# A nanobody against a stress-response A/B barrel protein

The target is the stress-response A/B barrel domain-containing protein from Sordariomycetidae.

Target sequence: MVGQTLIHRVTMFKIPAPENQKKLLAAYEQLAKDQAKDGKPYIPFICAGAAYEDARSKGYTVVAKTEFYNLEDMAFYDKECAAHAALKKTAATLGVSEPPLTVYFSGEPLLNLTGTAPAS

Starting nanobody, numbered sequentially rather than by an antibody scheme: QVQLVETGGGLVQAGGSLRLSCAASGSTSDILVMGWFRQAPGKEREFVATINLISDSTYYADSVKGRFTISRDNGKNMVYLQMHSLKPEDTAIYYCAAVDDFSWMDAEGADYWGQGTQVTVSS

A model of the two together, with the target as the first chain:
Amino acid sequence: MVGQTLIHRVTMFKIPAPENQKKLLAAYEQLAKDQAKDGKPYIPFICAGAAYEDARSKGYTVVAKTEFYNLEDMAFYDKECAAHAALKKTAATLGVSEPPLTVYFSGEPLLNLTGTAPAS
Amino acid sequence: QVQLVETGGGLVQAGGSLRLSCAASGSTSDILVMGWFRQAPGKEREFVATINLISDSTYYADSVKGRFTISRDNGKNMVYLQMHSLKPEDTAIYYCAAVDDFSWMDAEGADYWGQGTQVTVSS
């Protein structure tokens, strides 16, 4: 049974200049304020941050985590969301050294000690 | 509604050169990245090169780096792939692609595709 769980999405960027990393983080803050589908917020989770320095990061310097209720909302995010379109145009100016990596998946938390207890 | 049309394919001897062109028409103002993919017989479509239409930054597959150059025509919706030092392994159908999201790296991420142009490199 799939479709009762959130869609989790991770996007990672190679942005060498710290000032441009901060601009992308600000663009994600603006996305969180402006995201709307039919005039209502539709993205239940957005988190973005600069990567800590670590050789295992392979040059990725900014990571964003978003969650969606379903694949249809993620498709709207990619193709119709005006707030995401604005973020994409901003990101295109920020010296991304190669195309970002995006992965997404569905799943329930296997463990969550920092939040509300899992259902059942 | 974006249409992409490739031209410039053909038969060339190994070591030779070709220049591919892609003309974009229609509602092109939201396109952020254009690029080239190729598909050899019996293989999956693979990435070749991209250009960011905002910054002019370019990115190449390792297999073509140093031999191929992607560029665009300022003031026109044209993207080019200049190919030098062609090898038989470069034989493929070459496709122009476009997206409004520079995060795409594979064929399933592109919003618009051309019909393809055949490049054949003889030994």

All structures and binding effects here are computed, and only experiments could confirm them.

## The CDR loops and the target's helix

Problem: What does L32V/Y59E, with one replacement in CDR1 and one in CDR2, do to the starting nanobody?

Solution: It gives a large predicted loss, with no reliable placement on the target. The binder's Leu32 originally rests against the target's helical Lys88 and Lys89, and its Tyr59 against the target's loop residues Glu98 and Pro99. Valine may be too short, while glutamate could repel Glu98. The starting design remains the current lead.

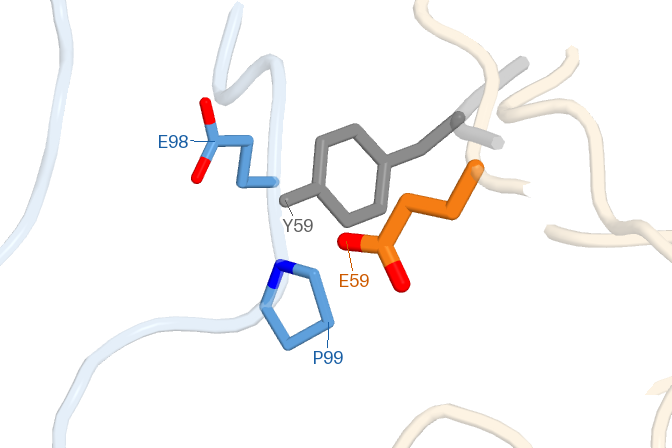
Y59E near the target's Glu98 and Pro99, with the old side chain gray, the new one orange and target residues blue. Dashes in these pictures mark polar contacts in a single prediction; the discussion ignores those that don't recur across predictions.

Problem: How does the CDR3 mutant D100S/F102G fare?

Solution: It is predicted to impair binding severely, leaving the pose uncertain. In the current lead, Asp100 forms salt bridges with the target's Lys79 and Lys88, while Phe102 meets a nonpolar target patch of Phe13, Ala91, Ala92, Val96 and Pro100. Serine removes the charge and glycine the ring, and either could be costly.

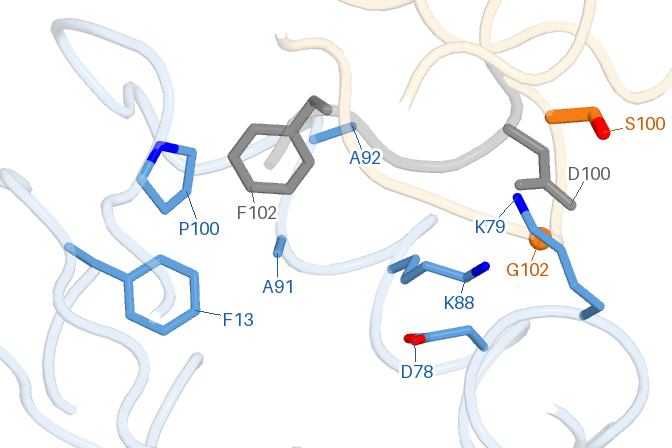
D100S/F102G laid onto the current lead's pose, near the target's Lys79, Lys88, Ala91 and Pro100.

Problem: What follows from Y59D/F102T/G109H?

Solution: This mutant is predicted to destabilize the complex greatly and finds no dependable pose. Aspartate brings an acid toward the target's Glu98, and the small, polar threonine probably covers the nonpolar patch poorly. The binder's Gly109, in CDR3, has no lasting contact to lose, so contacts say little about histidine there.

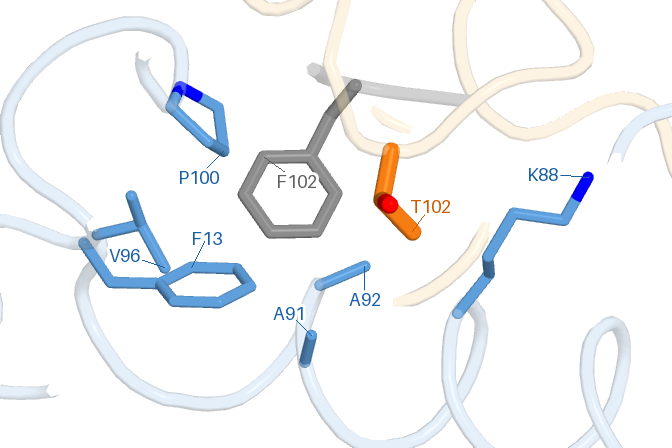
F102T beside the target's Phe13, Ala91, Ala92, Val96 and Pro100.

## CDR3 and the target's proline loop

Problem: How does S103G/M105E compare with the current lead?

Solution: A predicted loss results, milder than the previous ones but again without a trustworthy pose. The binder's Ser103 lies against the target's Pro100, and its Met105 against the target's Pro99. Glycine may loosen CDR3, or glutamate may fit poorly beside the proline; this mutant cannot tell us which.

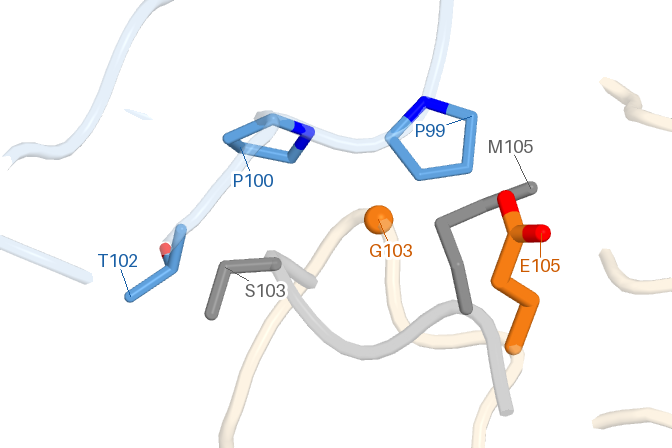
S103G/M105E near the target's Pro99 and Pro100.

Problem: What happens with L32K/W104M?

Solution: The pair is predicted to diminish binding sharply, and the binder's placement becomes unclear. Lysine replaces a nonpolar contact with a positive charge beside the target's Lys88 and Lys89, so repulsion is plausible. The binder's Trp104 makes no consistent contact in the current lead, although its ring might help shape CDR3.

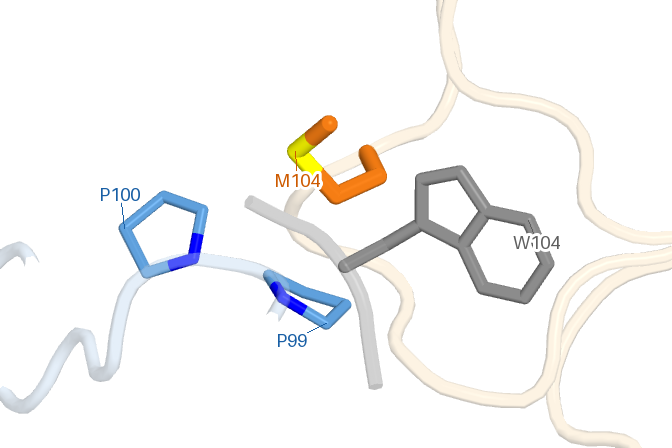
W104M near the target's Pro99 and Pro100.

Problem: Where does S55P/F102I/S103T leave the design?

Solution: With a large predicted loss and no settled pose. The binder's Ser55 only grazes the target's Ala92, but proline could distort CDR2. Isoleucine and threonine both branch close to the backbone, which may hinder CDR3 from fitting against the target's Pro100 and the surrounding nonpolar patch.

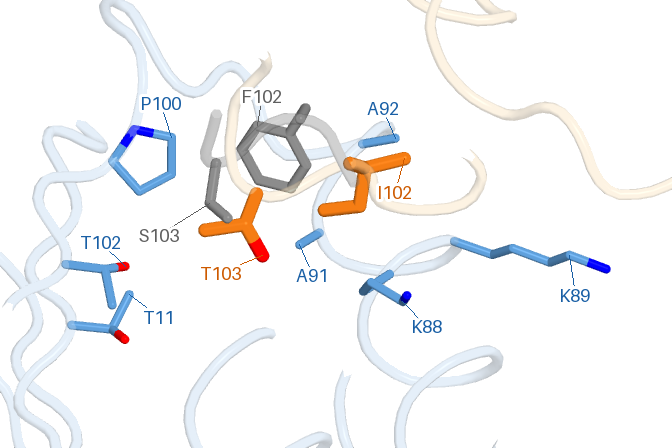
F102I/S103T beside the target's Ala91, Ala92 and Pro100.

Problem: What is the effect of N52I/D101W/M105F?

Solution: It is predicted to destabilize the complex markedly, and no convincing pose emerges. Isoleucine cannot reproduce the hydrogen bond from the binder's Asn52 to the target's Ala92 backbone. Replacing the binder's Asp101 removes a like charge near the target's Asp78, but the two new aromatic side chains may crowd the target's Lys88 and Pro99.

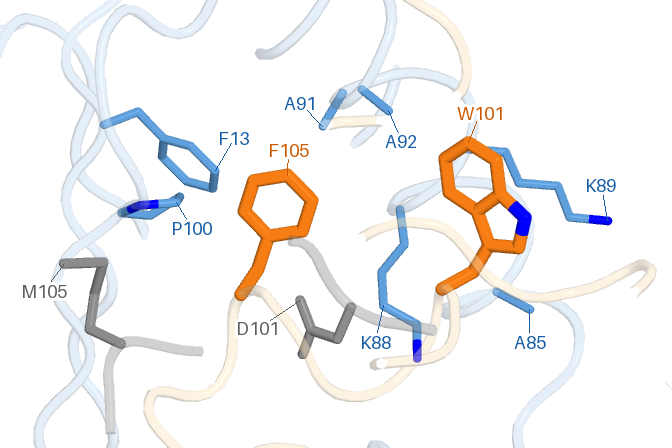
D101W/M105F laid onto the current lead's pose, near the target's Lys88, Lys89 and Pro100.

## The lysine side of the interface

Problem: How does D30G/D100E, in CDR1 and CDR3, perform?

Solution: The predicted loss is large, and the pose is unresolved. Glycine removes the salt bridge between the binder's Asp30 and the target's Lys89, and may make CDR1 more flexible. Glutamate keeps the charge that faces the target's Lys79 and Lys88 but reaches farther. The starting design is still the current lead.

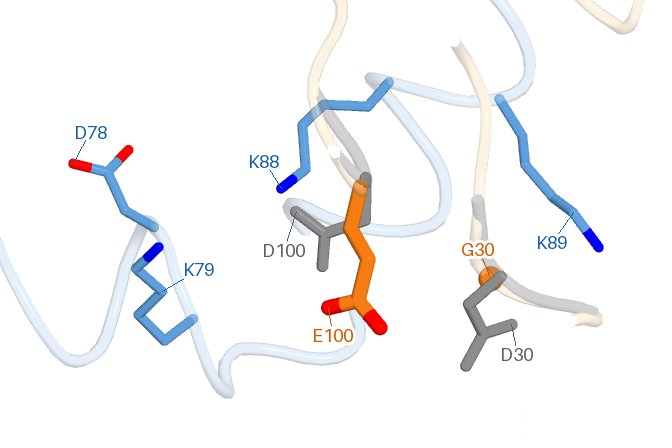
D30G/D100E near the target's Lys79, Lys88 and Lys89.

Problem: What does S29D/M105D do?

Solution: It is predicted to improve binding and becomes the current lead, carrying both replacements forward. Binder position 29 lacks a persistent contact before and after, and Asp105 touches the target's Pro99 as methionine does, so contacts do not explain the gain. Extra negative charge might suit the target's lysines, although the earlier mutant with Glu105 shows that adding an acid is no guarantee.

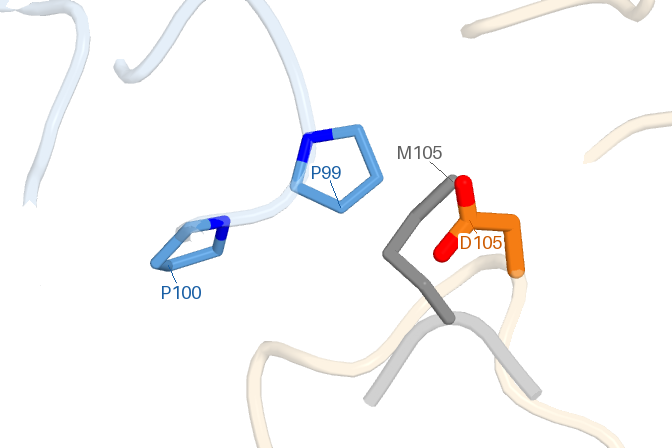
M105D beside the target's Pro99 and Pro100.

Problem: How does the current lead respond to D100E/F102L/S103N?

Solution: With a large predicted gain, so all three replacements are kept. The binder's Glu100 loses the salt bridge to the target's Lys88 but retains a hydrogen bond to it through its own backbone. Leu102 covers the target's Ala91, Ala92 and Pro100, exchanging phenylalanine's contact with Lys88 for one with Val96. Binder position 103 has no stable contact on either side of this change.

Elsewhere, the binder's Trp104 gains the target's Val96 and Ser97, the binder's Asp29 backbone hydrogen-bonds to the target's Lys89, and the binder's Tyr59 leaves the target's Pro99. The smaller leucine may let CDR3 settle differently, but credit belongs to the trio. D100E also appears in a losing mutant, so its own value is unknown.

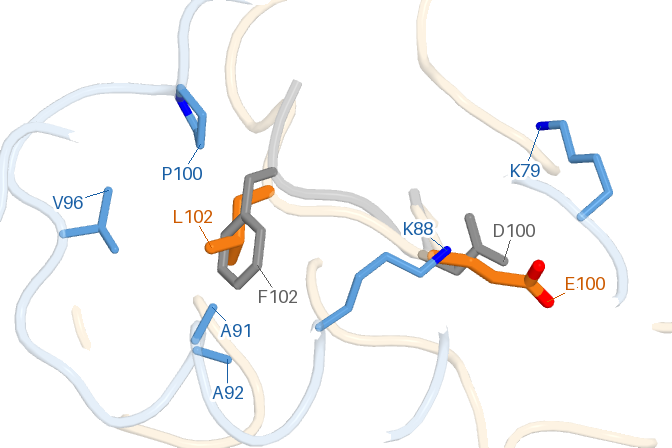
D100E/F102L near the target's Lys88, Ala91, Ala92, Val96 and Pro100.

Problem: What comes of D30N/I54V/S55A, in CDR1 and CDR2?

Solution: This mutant is predicted to boost binding and takes over as the current lead. Asn30 trades the salt bridge with the target's Lys89 for a hydrogen bond, suggesting that a neutral polar partner suffices. Val54 keeps isoleucine's contact with the target's Ala92 and adds the neighboring Thr93, while Ala55, like serine, only brushes Ala92. The binder's Leu32 now reaches Ala92 too, consistent with a snugger fit along the helix.

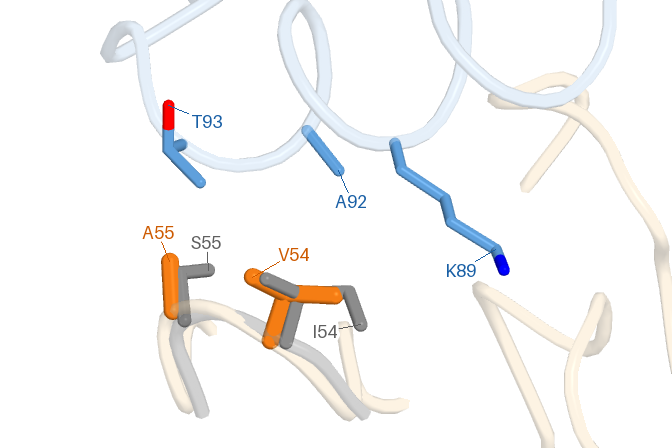
I54V/S55A beside the target's Lys89, Ala92 and Thr93.

## Around binder positions 101 to 105

Problem: What does D101N/L102F do to the current lead?

Solution: It is predicted to impair binding heavily, with no credible pose. The binder's Asp101 sits against the target's Lys88, and asparagine removes a potentially helpful charge there. Phenylalanine occupies binder position 102 in earlier leads, but may fit the target's nonpolar patch less well than leucine in this altered loop.

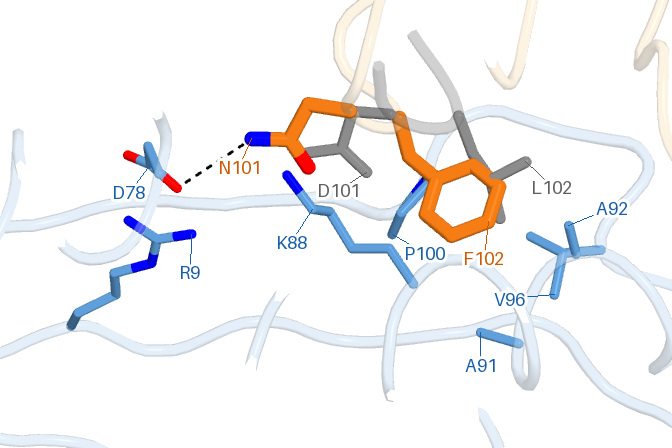
D101N/L102F near the target's Lys88, Ala91, Val96 and Pro100.

Problem: How does L32H/L102Y fare?

Solution: A large predicted loss follows, and the binder cannot be placed with confidence. Leu32 touches the target's Lys88, Lys89 and Ala92, while Leu102 covers the target's Ala91, Ala92, Val96 and Pro100. Rigid rings bearing polar atoms probably match these hydrocarbon surfaces less well.

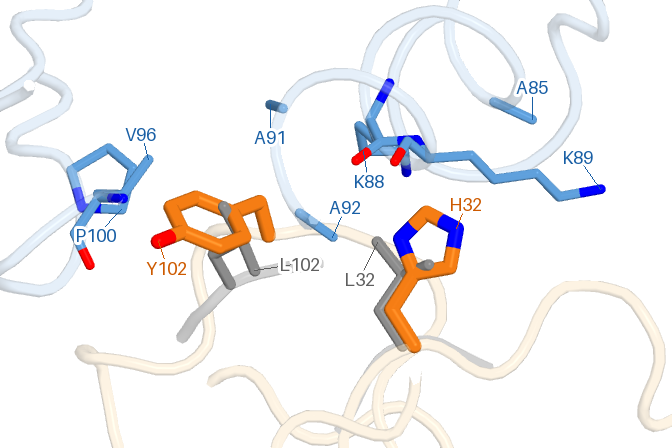
L32H/L102Y laid onto the current lead's pose, near the target's Lys88, Lys89, Ala92 and Val96.

Problem: What is the result of N52M/W104Y/D111Q?

Solution: It is predicted to diminish binding substantially. Met52 still touches the target's Ala92 but loses the hydrogen bond to its backbone. Trp104 spans the target's Val96 through Pro99, whereas the smaller tyrosine reaches only Glu98 and Pro99. Binder position 111 stays out of regular contact. The binder's Leu32, Asp101 and Leu102 also lose the target's Ala92, Lys88 and Val96, respectively, suggesting that the whole interface loosens.

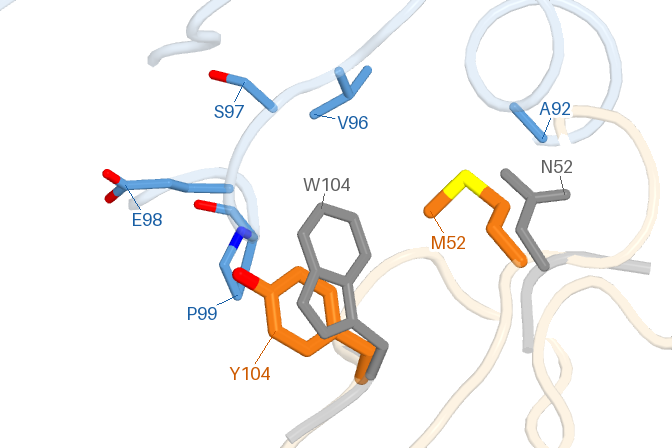
N52M/W104Y beside the target's Ala92 and its loop from Val96 to Pro99.

Problem: What about D101N/L102K/W104Y?

Solution: The trio is predicted to destabilize the complex severely, leaving its geometry in doubt. Lysine brings a charge to the target's nonpolar patch, where burial would be costly. Asparagine again removes the acid beside the target's Lys88, and tyrosine offers less surface to the target's loop.

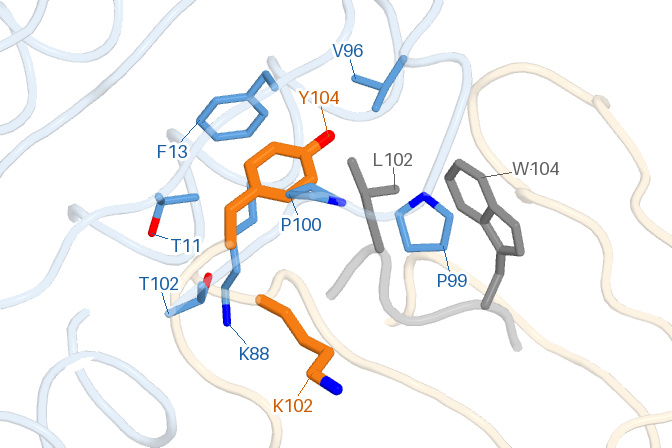
L102K/W104Y laid onto the current lead's pose, near the target's Phe13, Val96, Pro99 and Pro100.

Problem: What happens when D29S/L102F/D105M restores three starting residues?

Solution: The predicted loss is large, and no well-defined pose is found. The binder's Asp29 bonds to the target's Lys89 through its backbone, which serine could also do, and its Asp105 only skims the target's Pro99. Lost negative charge or phenylalanine's poorer fit on the nonpolar patch could be responsible.

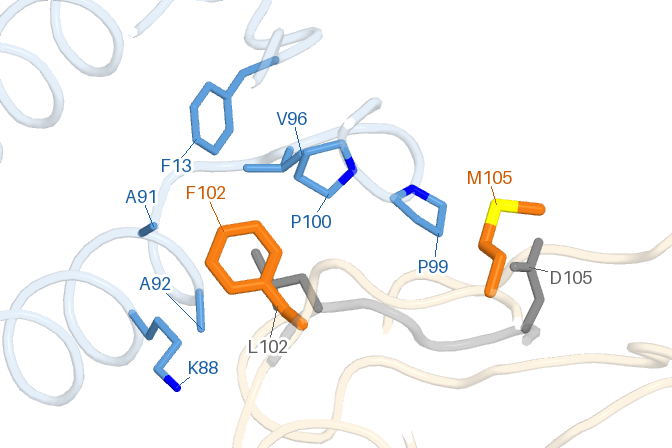
L102F/D105M near the target's Ala91, Ala92, Val96, Pro99 and Pro100.

## The whole interface

The best design carries S29D/D30N/I54V/S55A/D100E/F102L/S103N/M105D, with a large predicted gain over the start and a confidently modelled interface.

Its sequence: QVQLVETGGGLVQAGGSLRLSCAASGSTDNILVMGWFRQAPGKEREFVATINLVADSTYYADSVKGRFTISRDNGKNMVYLQMHSLKPEDTAIYYCAAVEDLNWDDAEGADYWGQGTQVTVSS

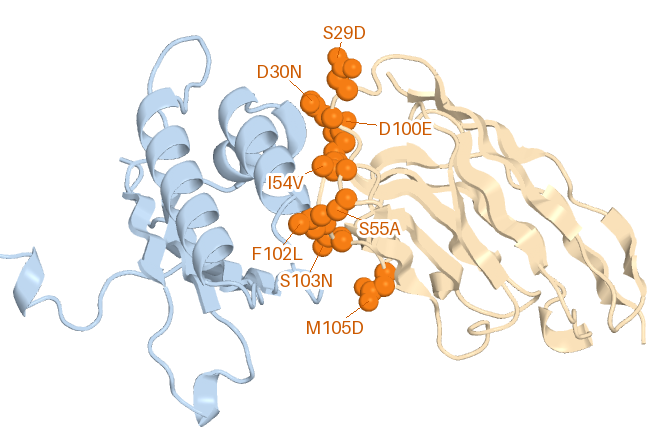
The whole complex, with the target pale blue, the binder pale orange and side chains that differ from the start as orange spheres.

Along the target's helix, the predictions favor a mixture of polar and compact nonpolar residues. The target's Lys89 takes hydrogen bonds from the binder's Asn30 and Asp29 backbone, while the target's Lys88 meets the binder's Asp101 and Glu100 backbone. The binder's Leu32 and Val54 cover the helix around the target's Ala92, whose backbone is best matched by a hydrogen-bonding side chain such as the binder's Asn52.

Between helix and loop, the favored arrangement has leucine at binder position 102 on the target's Ala91, Ala92, Val96 and Pro100, and a broad tryptophan at 104 across the target's Val96 to Pro99.

Every mutant changes several residues, so the cautions are inferences. The predictions discourage tiny, polar, charged or beta-branched side chains at binder position 102, and aromatic ones once the loop has been remodelled. They also argue against replacing the binder's Leu32, Asn52, Asp101 or Trp104, and against adding like charges beside the target's lysines or Glu98.